Target: the ribosomal RNA adenine methylase transferase N-terminal domain-containing protein from Sphingosinicellaceae.

Target sequence: MTVQRGRPRLLFARNFFANPRGVGSVIPSSRRLTQRMMAAVDWTTARTIVEYGPGTGVVTRAVLARMAPEARLFAFETNSEFVAYLQRSIADPRLTVIDGSAETVAAVLAAAGLASCDAAVSSLPFSIMPTRVRLRIVAATAAVLVPGAPFVGYQYSTRWVRELRRAFDHVTVRFEPRNWPPAFVFVARREG

Starting minibinder sequence: GLEDLTKEEFTKLYKDTSDEFNEHNDEMSDEEFDAVGGALKEFTIYMAQNGTLEEFAEVLKQL

Predicted complex (target, then binder):
């Protein structure tokens, strides 16, 4: 009986890669990752929050559910269709959707009368972005974060984390296997 | 290779590697960091290619 070797494994692999939702009950995607990201922020003290790459707003909604009534969220999105979608679908006066690059975070905060932010949350694909854009976003984020405040995000590789460690004084990284793809969650903080 | 490990041996390797990474990666050299993180991705891919959904779920419960 030589036929049994790979049939369950082949079916699993096909479902895992070709149809991620088919394996979602085994690997709780995005929700687990979002929960780990939210845990990095002290919601009792955070008042100015920036978000990079909100897309359809999964993380955006998680932030809004946790932030104080008086807090403000600035979400930076370069895809104009996602900008329009977020503005249309999320009716929360604490949210400002910025049609623009996260590189502009300091200018946007200054225009709002703010010098700094208390948390930065990112869903940007840093590992595949042009290096100069990634470095500019990282530097701009370090410049606007209150000392000790978290810059939190996730990536599917470890390669660019050394750039993050050069820009921030403390970087923790945790492997999150309960996501598809499996993710590395980073929390970066700088000292004053 | 990984195919030579029992299920118990693989699960222990994966758990030990994940714990090592999560607890000590800030103390690793860049080369170690990339190698250990890379191993975790390889273990996950290996499970996806060679296990059942039930086996995968059981391994993940131990992490």

All structures and binding effects described here came from computation, not from experiment.

## Candidate 1: D34E

D34E, in the binder's second helix, left predicted binding about the same. Aspartate had formed a hydrogen bond to target T158 and a salt bridge with target R162. The longer glutamate kept only the salt bridge, in a shifted pose, suggesting that charge mattered more here than exact reach. The starting design remained the parent, the basis for the next change.

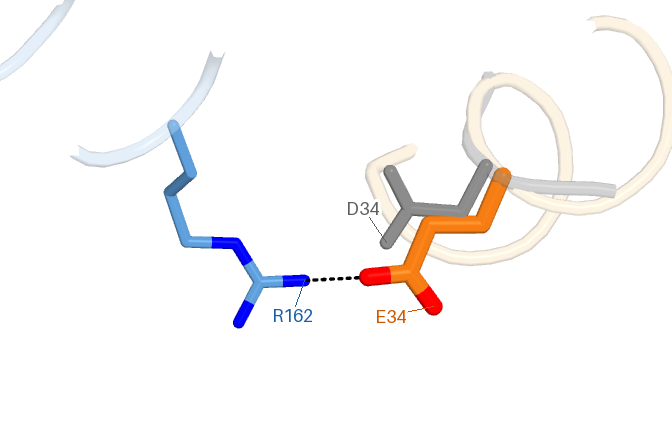
D34E beside target R162, with the old binder laid onto the new pose, the old side chain in gray, the new in orange and the target in blue. Only one of the repeated predictions is pictured each time, with dashes for its possible hydrogen bonds; the text goes by what most predictions agree on, which may be fewer bonds.

## Candidate 2: F21I

With F21I in the first helix, the candidate was predicted to bind worse and was set aside. Phenylalanine had rested against target V173, F175 and F184. The variant could not be placed reliably, so its contacts were unknown, but a smaller, branched side chain probably could not cover this hydrophobic patch as the ring had.

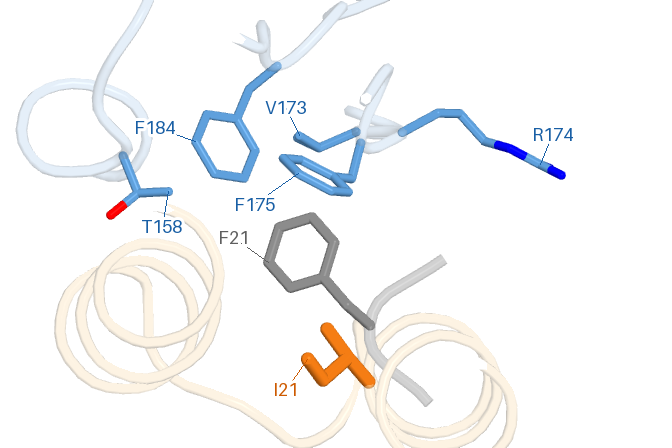
F21I laid onto the parent's pose, among target T158, V173, R174, F175 and F184.

## Candidate 3: L63K

L63K, at the binder's C-terminus, was predicted to be harmless but brought no advantage. Leucine had touched target P177, whereas lysine found no lasting partner. The pose shifted, and binder L53 met target W180. The terminal contact appeared dispensable, though the parent kept its leucine.

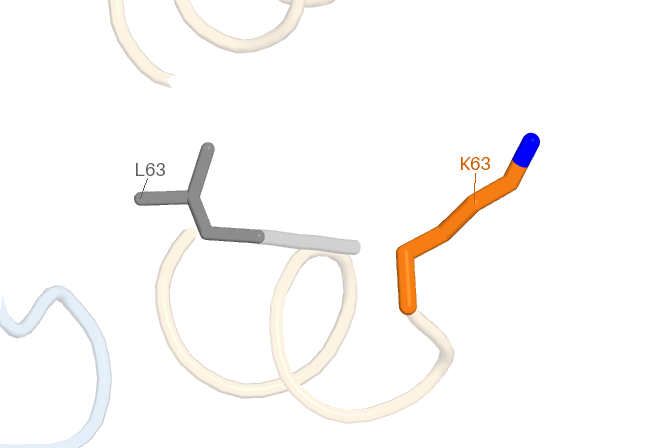
L63K with the old binder laid onto the new pose and no target residue near enough to draw.

## Candidate 4: K41E

The modelled interface improved with K41E, a charge reversal in the second helix. Lysine had hydrogen-bonded to the backbone of target Y156 and leaned on target F184. In a shifted pose, glutamate kept the F184 contact, formed a salt bridge with target R9, and hydrogen-bonded to target S157 and the T158 backbone.

Binder N25 lost its hydrogen bond to target R165, but placing an acid near an arginine and several hydrogen-bond donors plausibly outweighed that. This candidate became the parent.

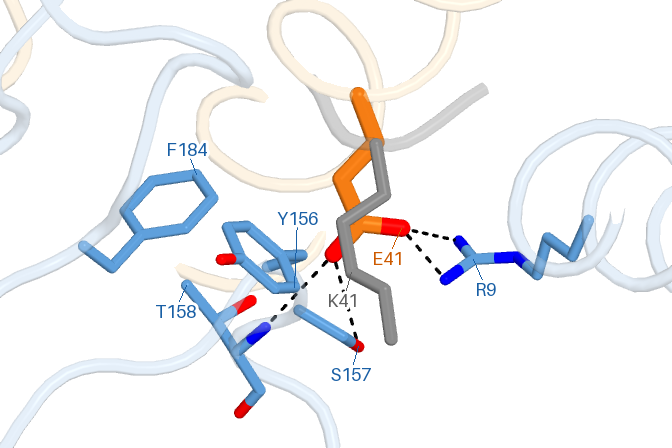
K41E with target R9, Y156, S157, T158 and F184.

## Candidate 5: G51F

G51F, in the loop between the second and third helices, was superior by the score and was carried forward. Glycine had made no consistent contact, while F51 hydrogen-bonded through its backbone to target R9. Binder Y14 and L60 gained contacts with target P177 and R178, respectively, and binder A57 left target V26. The ring itself had no steady partner, so the benefit may have come indirectly, through the shape of the loop.

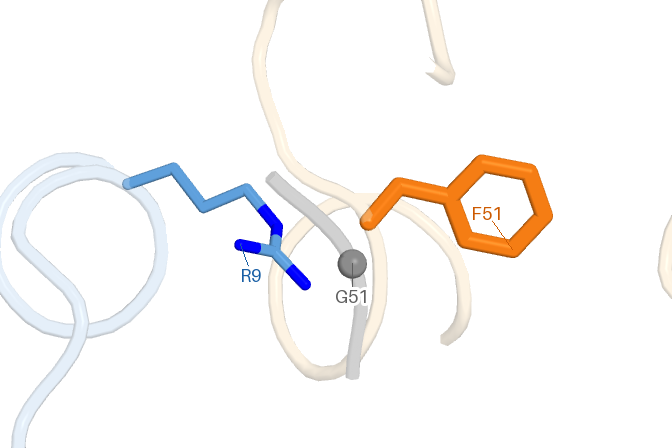
G51F near target R9, with the old binder laid onto the new pose.

## Candidate 6: L40I

Predicted binding was essentially unchanged by L40I in the second helix, and the parent retained leucine. Both isomers sat against target F175 and F184. The pose moved and traded some surrounding contacts, with binder L60 leaving target R178 for W180 and P182. An aliphatic side chain of equal volume seemed an adequate substitute.

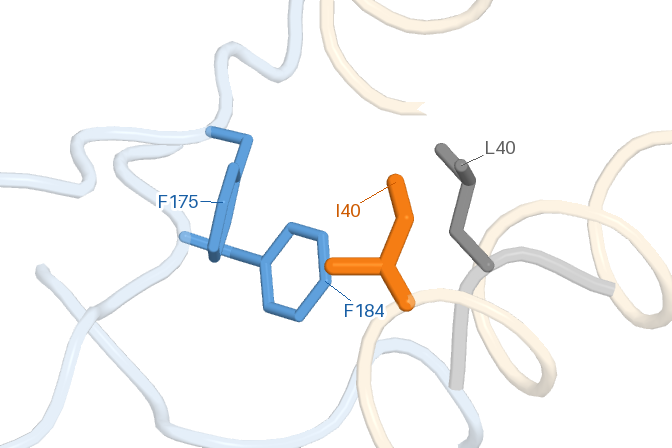
L40I against target F175 and F184.

## Candidate 7: N22L

N22L, in the first helix, made predicted binding far weaker and was dropped. Asparagine had lain against target R174 and F175 while hydrogen-bonding to the F175 backbone. No dependable pose emerged for the variant. Leucine's side chain cannot form that bond, so the change probably removed a polar anchor that positioned the helix.

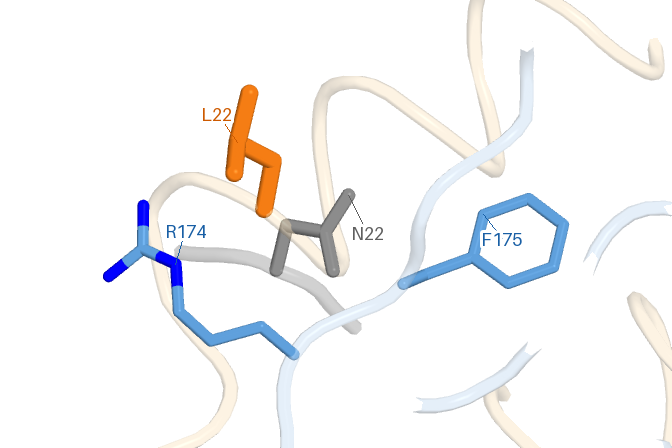
N22L with target R174 and F175.

## Candidate 8: T44I

T44I, in the second helix, was predicted to be helpful and joined the parent. Threonine had touched only target P182, whereas isoleucine also reached target F12, Y156 and F175. Exchanging a hydroxyl for a larger nonpolar group likely suited these aromatic surroundings.

The first helix gained contacts too: binder Y14 hydrogen-bonded to the backbone of target P177, binder S18 met the same proline, and binder F21 reached target T158. Binder E41 gave up its contacts with target T158 and F184.

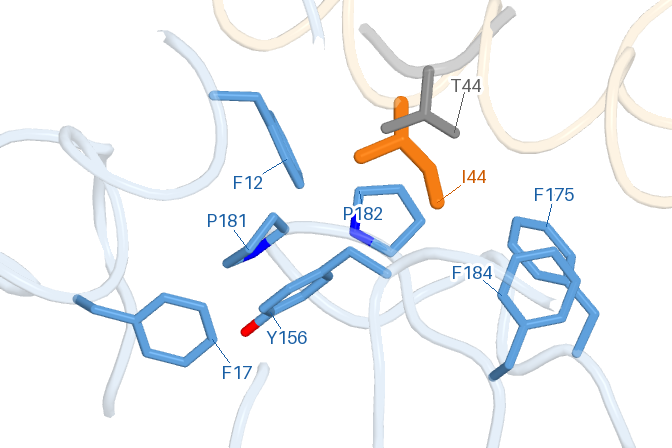
T44I among target F12, F17, Y156, F175, P181, P182 and F184.

## Candidate 9: F56Y

The modelled interface deteriorated with F56Y in the third helix, so phenylalanine stayed. Its ring had lain along target R178, N179, W180 and P182. Tyrosine added a hydrogen bond to the N179 backbone but retained packing only with W180 and P182.

Elsewhere, binder I44 lost target Y156 and binder M47 lost target W180, although binder D30 gained a salt bridge with target R162. Accommodating the hydroxyl apparently cost more in packing than the polar contacts returned.

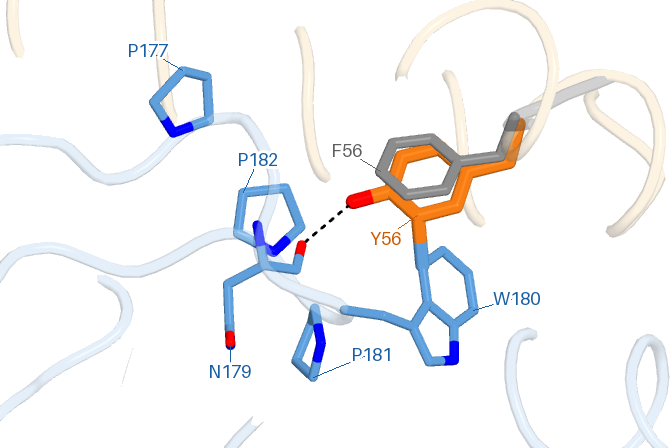
F56Y beside target P177, N179, W180, P181 and P182, with the old binder laid onto the new pose.

## Candidate 10: Y14T

The candidate carrying Y14T in the first helix was predicted to bind far worse and was discarded. Tyrosine had covered target F175 and P177 and hydrogen-bonded to the P177 backbone. Threonine, presumably too short to span the gap, held no stable contact. Binder S18 and F21 also lost target P177 and T158, respectively, suggesting that the tyrosine helped seat its neighbors.

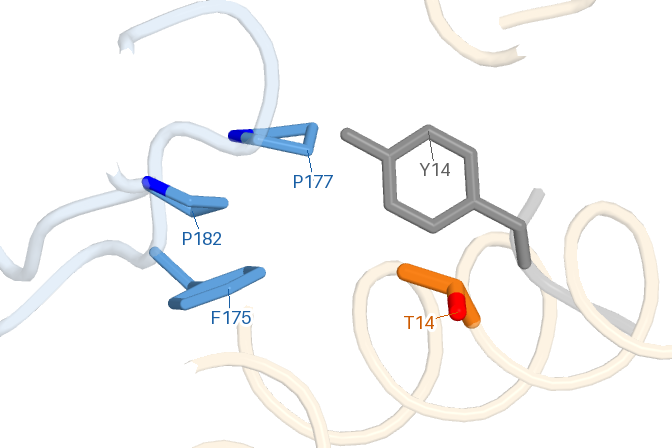
Y14T with target F175, P177 and P182.

## Candidate 11: L40V

L40V was far inferior by the score and was not kept. Valine still touched target F175 and F184, as leucine had, and binder D26 gained a salt bridge with target R174, so the contacts did not explain the drop. Since isoleucine had been tolerated in an earlier parent, one carbon fewer may have left the site underfilled.

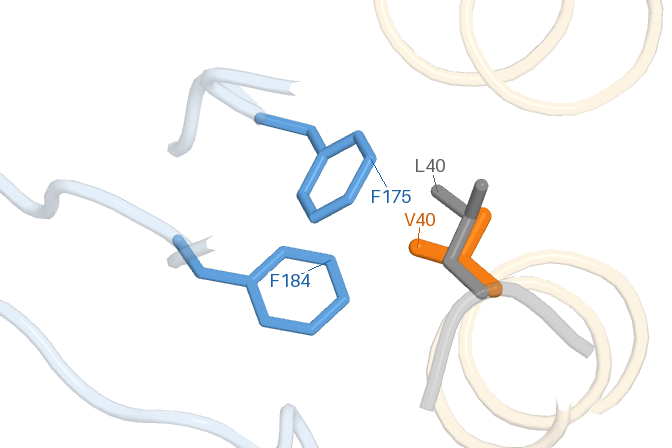
L40V beside target F175 and F184.

## Candidate 12: L40Y

With L40Y, predicted binding was much weaker, and the parent stood. Tyrosine kept leucine's partners, target F175 and F184, and both touched target P182 and hydrogen-bonded to its backbone. However, the pose shifted: binder I44 lost target Y156 and F175, and binder F21 lost target T158. The bulky ring probably displaced neighboring packing, a loss that new polar contacts with target R165 did not offset.

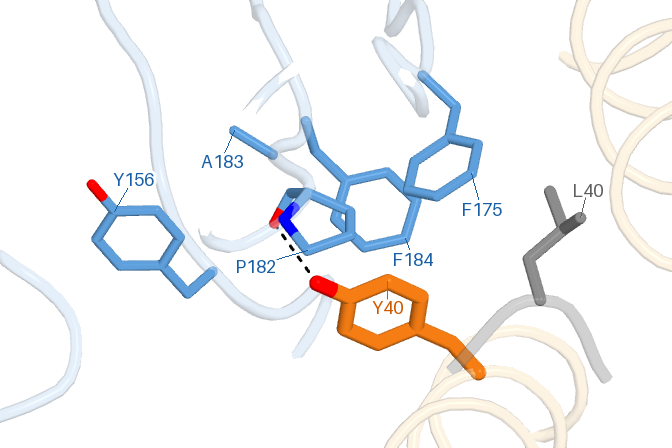
L40Y among target Y156, F175, P182, A183 and F184.

## Candidate 13: L40N

L40N was predicted to be very harmful and was rejected. Like leucine, asparagine touched target F175 and F184, and it added hydrogen bonds to the backbones of target Y156 and P182. Among several surrounding rearrangements, binder E41 lost a salt bridge with target R159 and binder I44 lost target Y156. The new bonds likely failed to repay the cost of burying an amide beside aromatic rings.

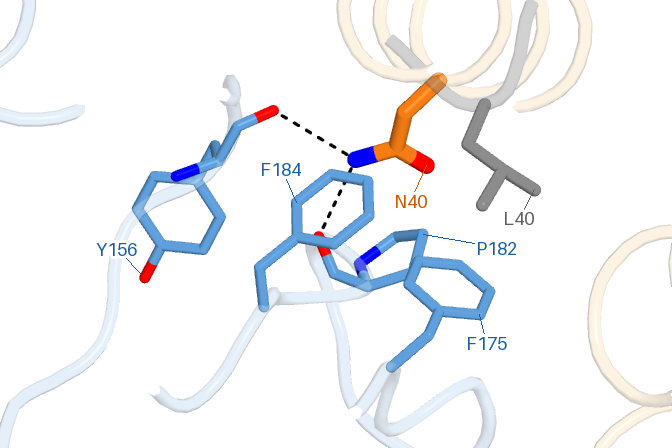
L40N with target Y156, F175, P182 and F184.

## Candidate 14: A48V

Predicted binding was stronger with A48V, late in the second helix, and this candidate became the parent. Alanine had touched target F12 and F16. Valine gave up F12, kept F16 and reached target W180 and P181, with no contacts altered elsewhere. Its two extra methyl groups plausibly filled nonpolar space between the target's helix and loop.

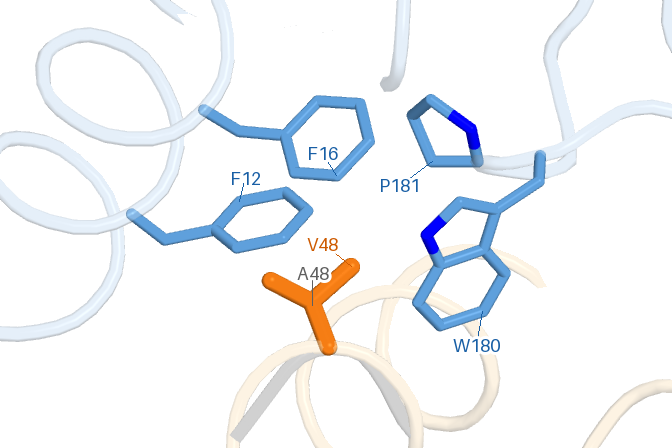
A48V among target F12, F16, W180 and P181.

## Candidate 15: N22D

N22D was inferior by the score, so asparagine was retained. Aspartate preserved the packing against target R174 and F175 and a hydrogen bond to the F175 backbone, while binder F33 gained target V173. These contacts offered no clear explanation. The site may prefer a neutral amide, which can both donate and accept hydrogen bonds, a combination that aspartate and leucine both lack.

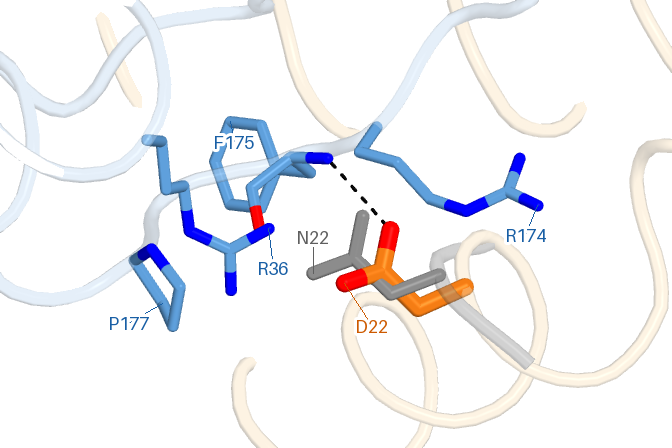
N22D with target R36, R174, F175 and P177.

## Candidate 16: E20Y

E20Y, in the first helix, made no appreciable difference to the modelled interface and was not adopted. Neither glutamate nor tyrosine engaged the target consistently, which probably explained why such different side chains were interchangeable.

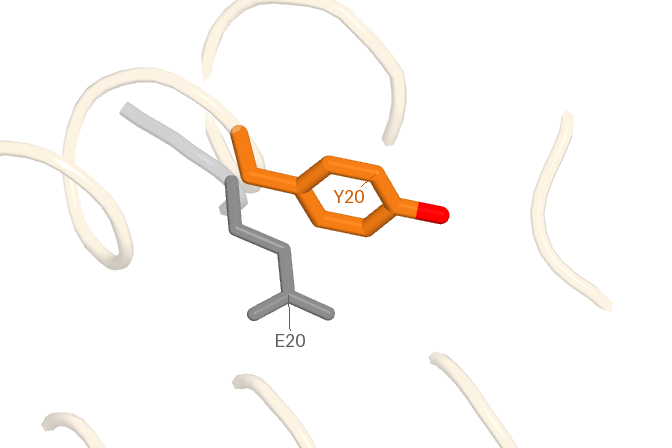
E20Y, with no target residue close enough to show.

## The resulting design

Candidate 14 was the best overall, combining K41E, T44I, A48V and G51F. It was predicted to bind far better than the start, and its interface was modelled with confidence.

Final sequence: GLEDLTKEEFTKLYKDTSDEFNEHNDEMSDEEFDAVGGALEEFIIYMVQNFTLEEFAEVLKQL

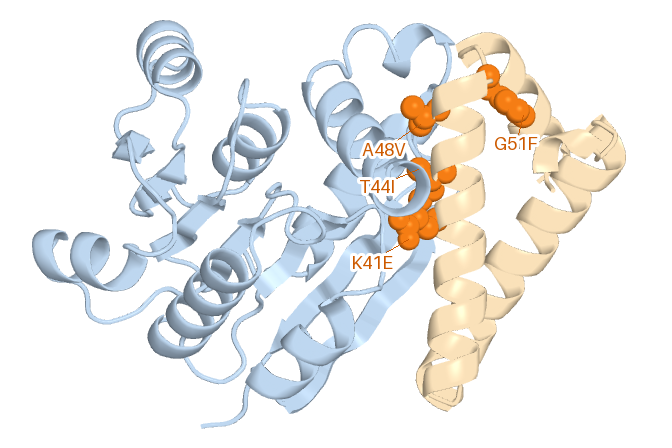
The final complex, with the target in pale blue, the binder in pale orange and the side chains that differ from the start as orange spheres.

## What the predictions favored

The predictions favored close nonpolar packing around target F175, F184 and the loop from P177 to P182. On the binder, aromatic Y14, F21 and F56 carried much of this, together with leucine or isoleucine at 40. Binder I44 and V48 extended the packing toward target F12 and F16. Phenylalanine was preferred to glycine at binder position 51, for less certain reasons.

The favored polar anchors were binder N22, facing the backbone of target F175, and binder E41, paired with target R9, R159 and S157. Either acid served at binder position 34, and positions 20 and 63 each tolerated the one replacement tried.

The predictions argued against shrinking the binder's rings at 14 or 21, adding a hydroxyl at 56, replacing the amide at 22, or making 40 smaller, bulkier or polar. At both 40 and 56, a well-fitted hydrophobic side chain was favored over one offering extra hydrogen bonds.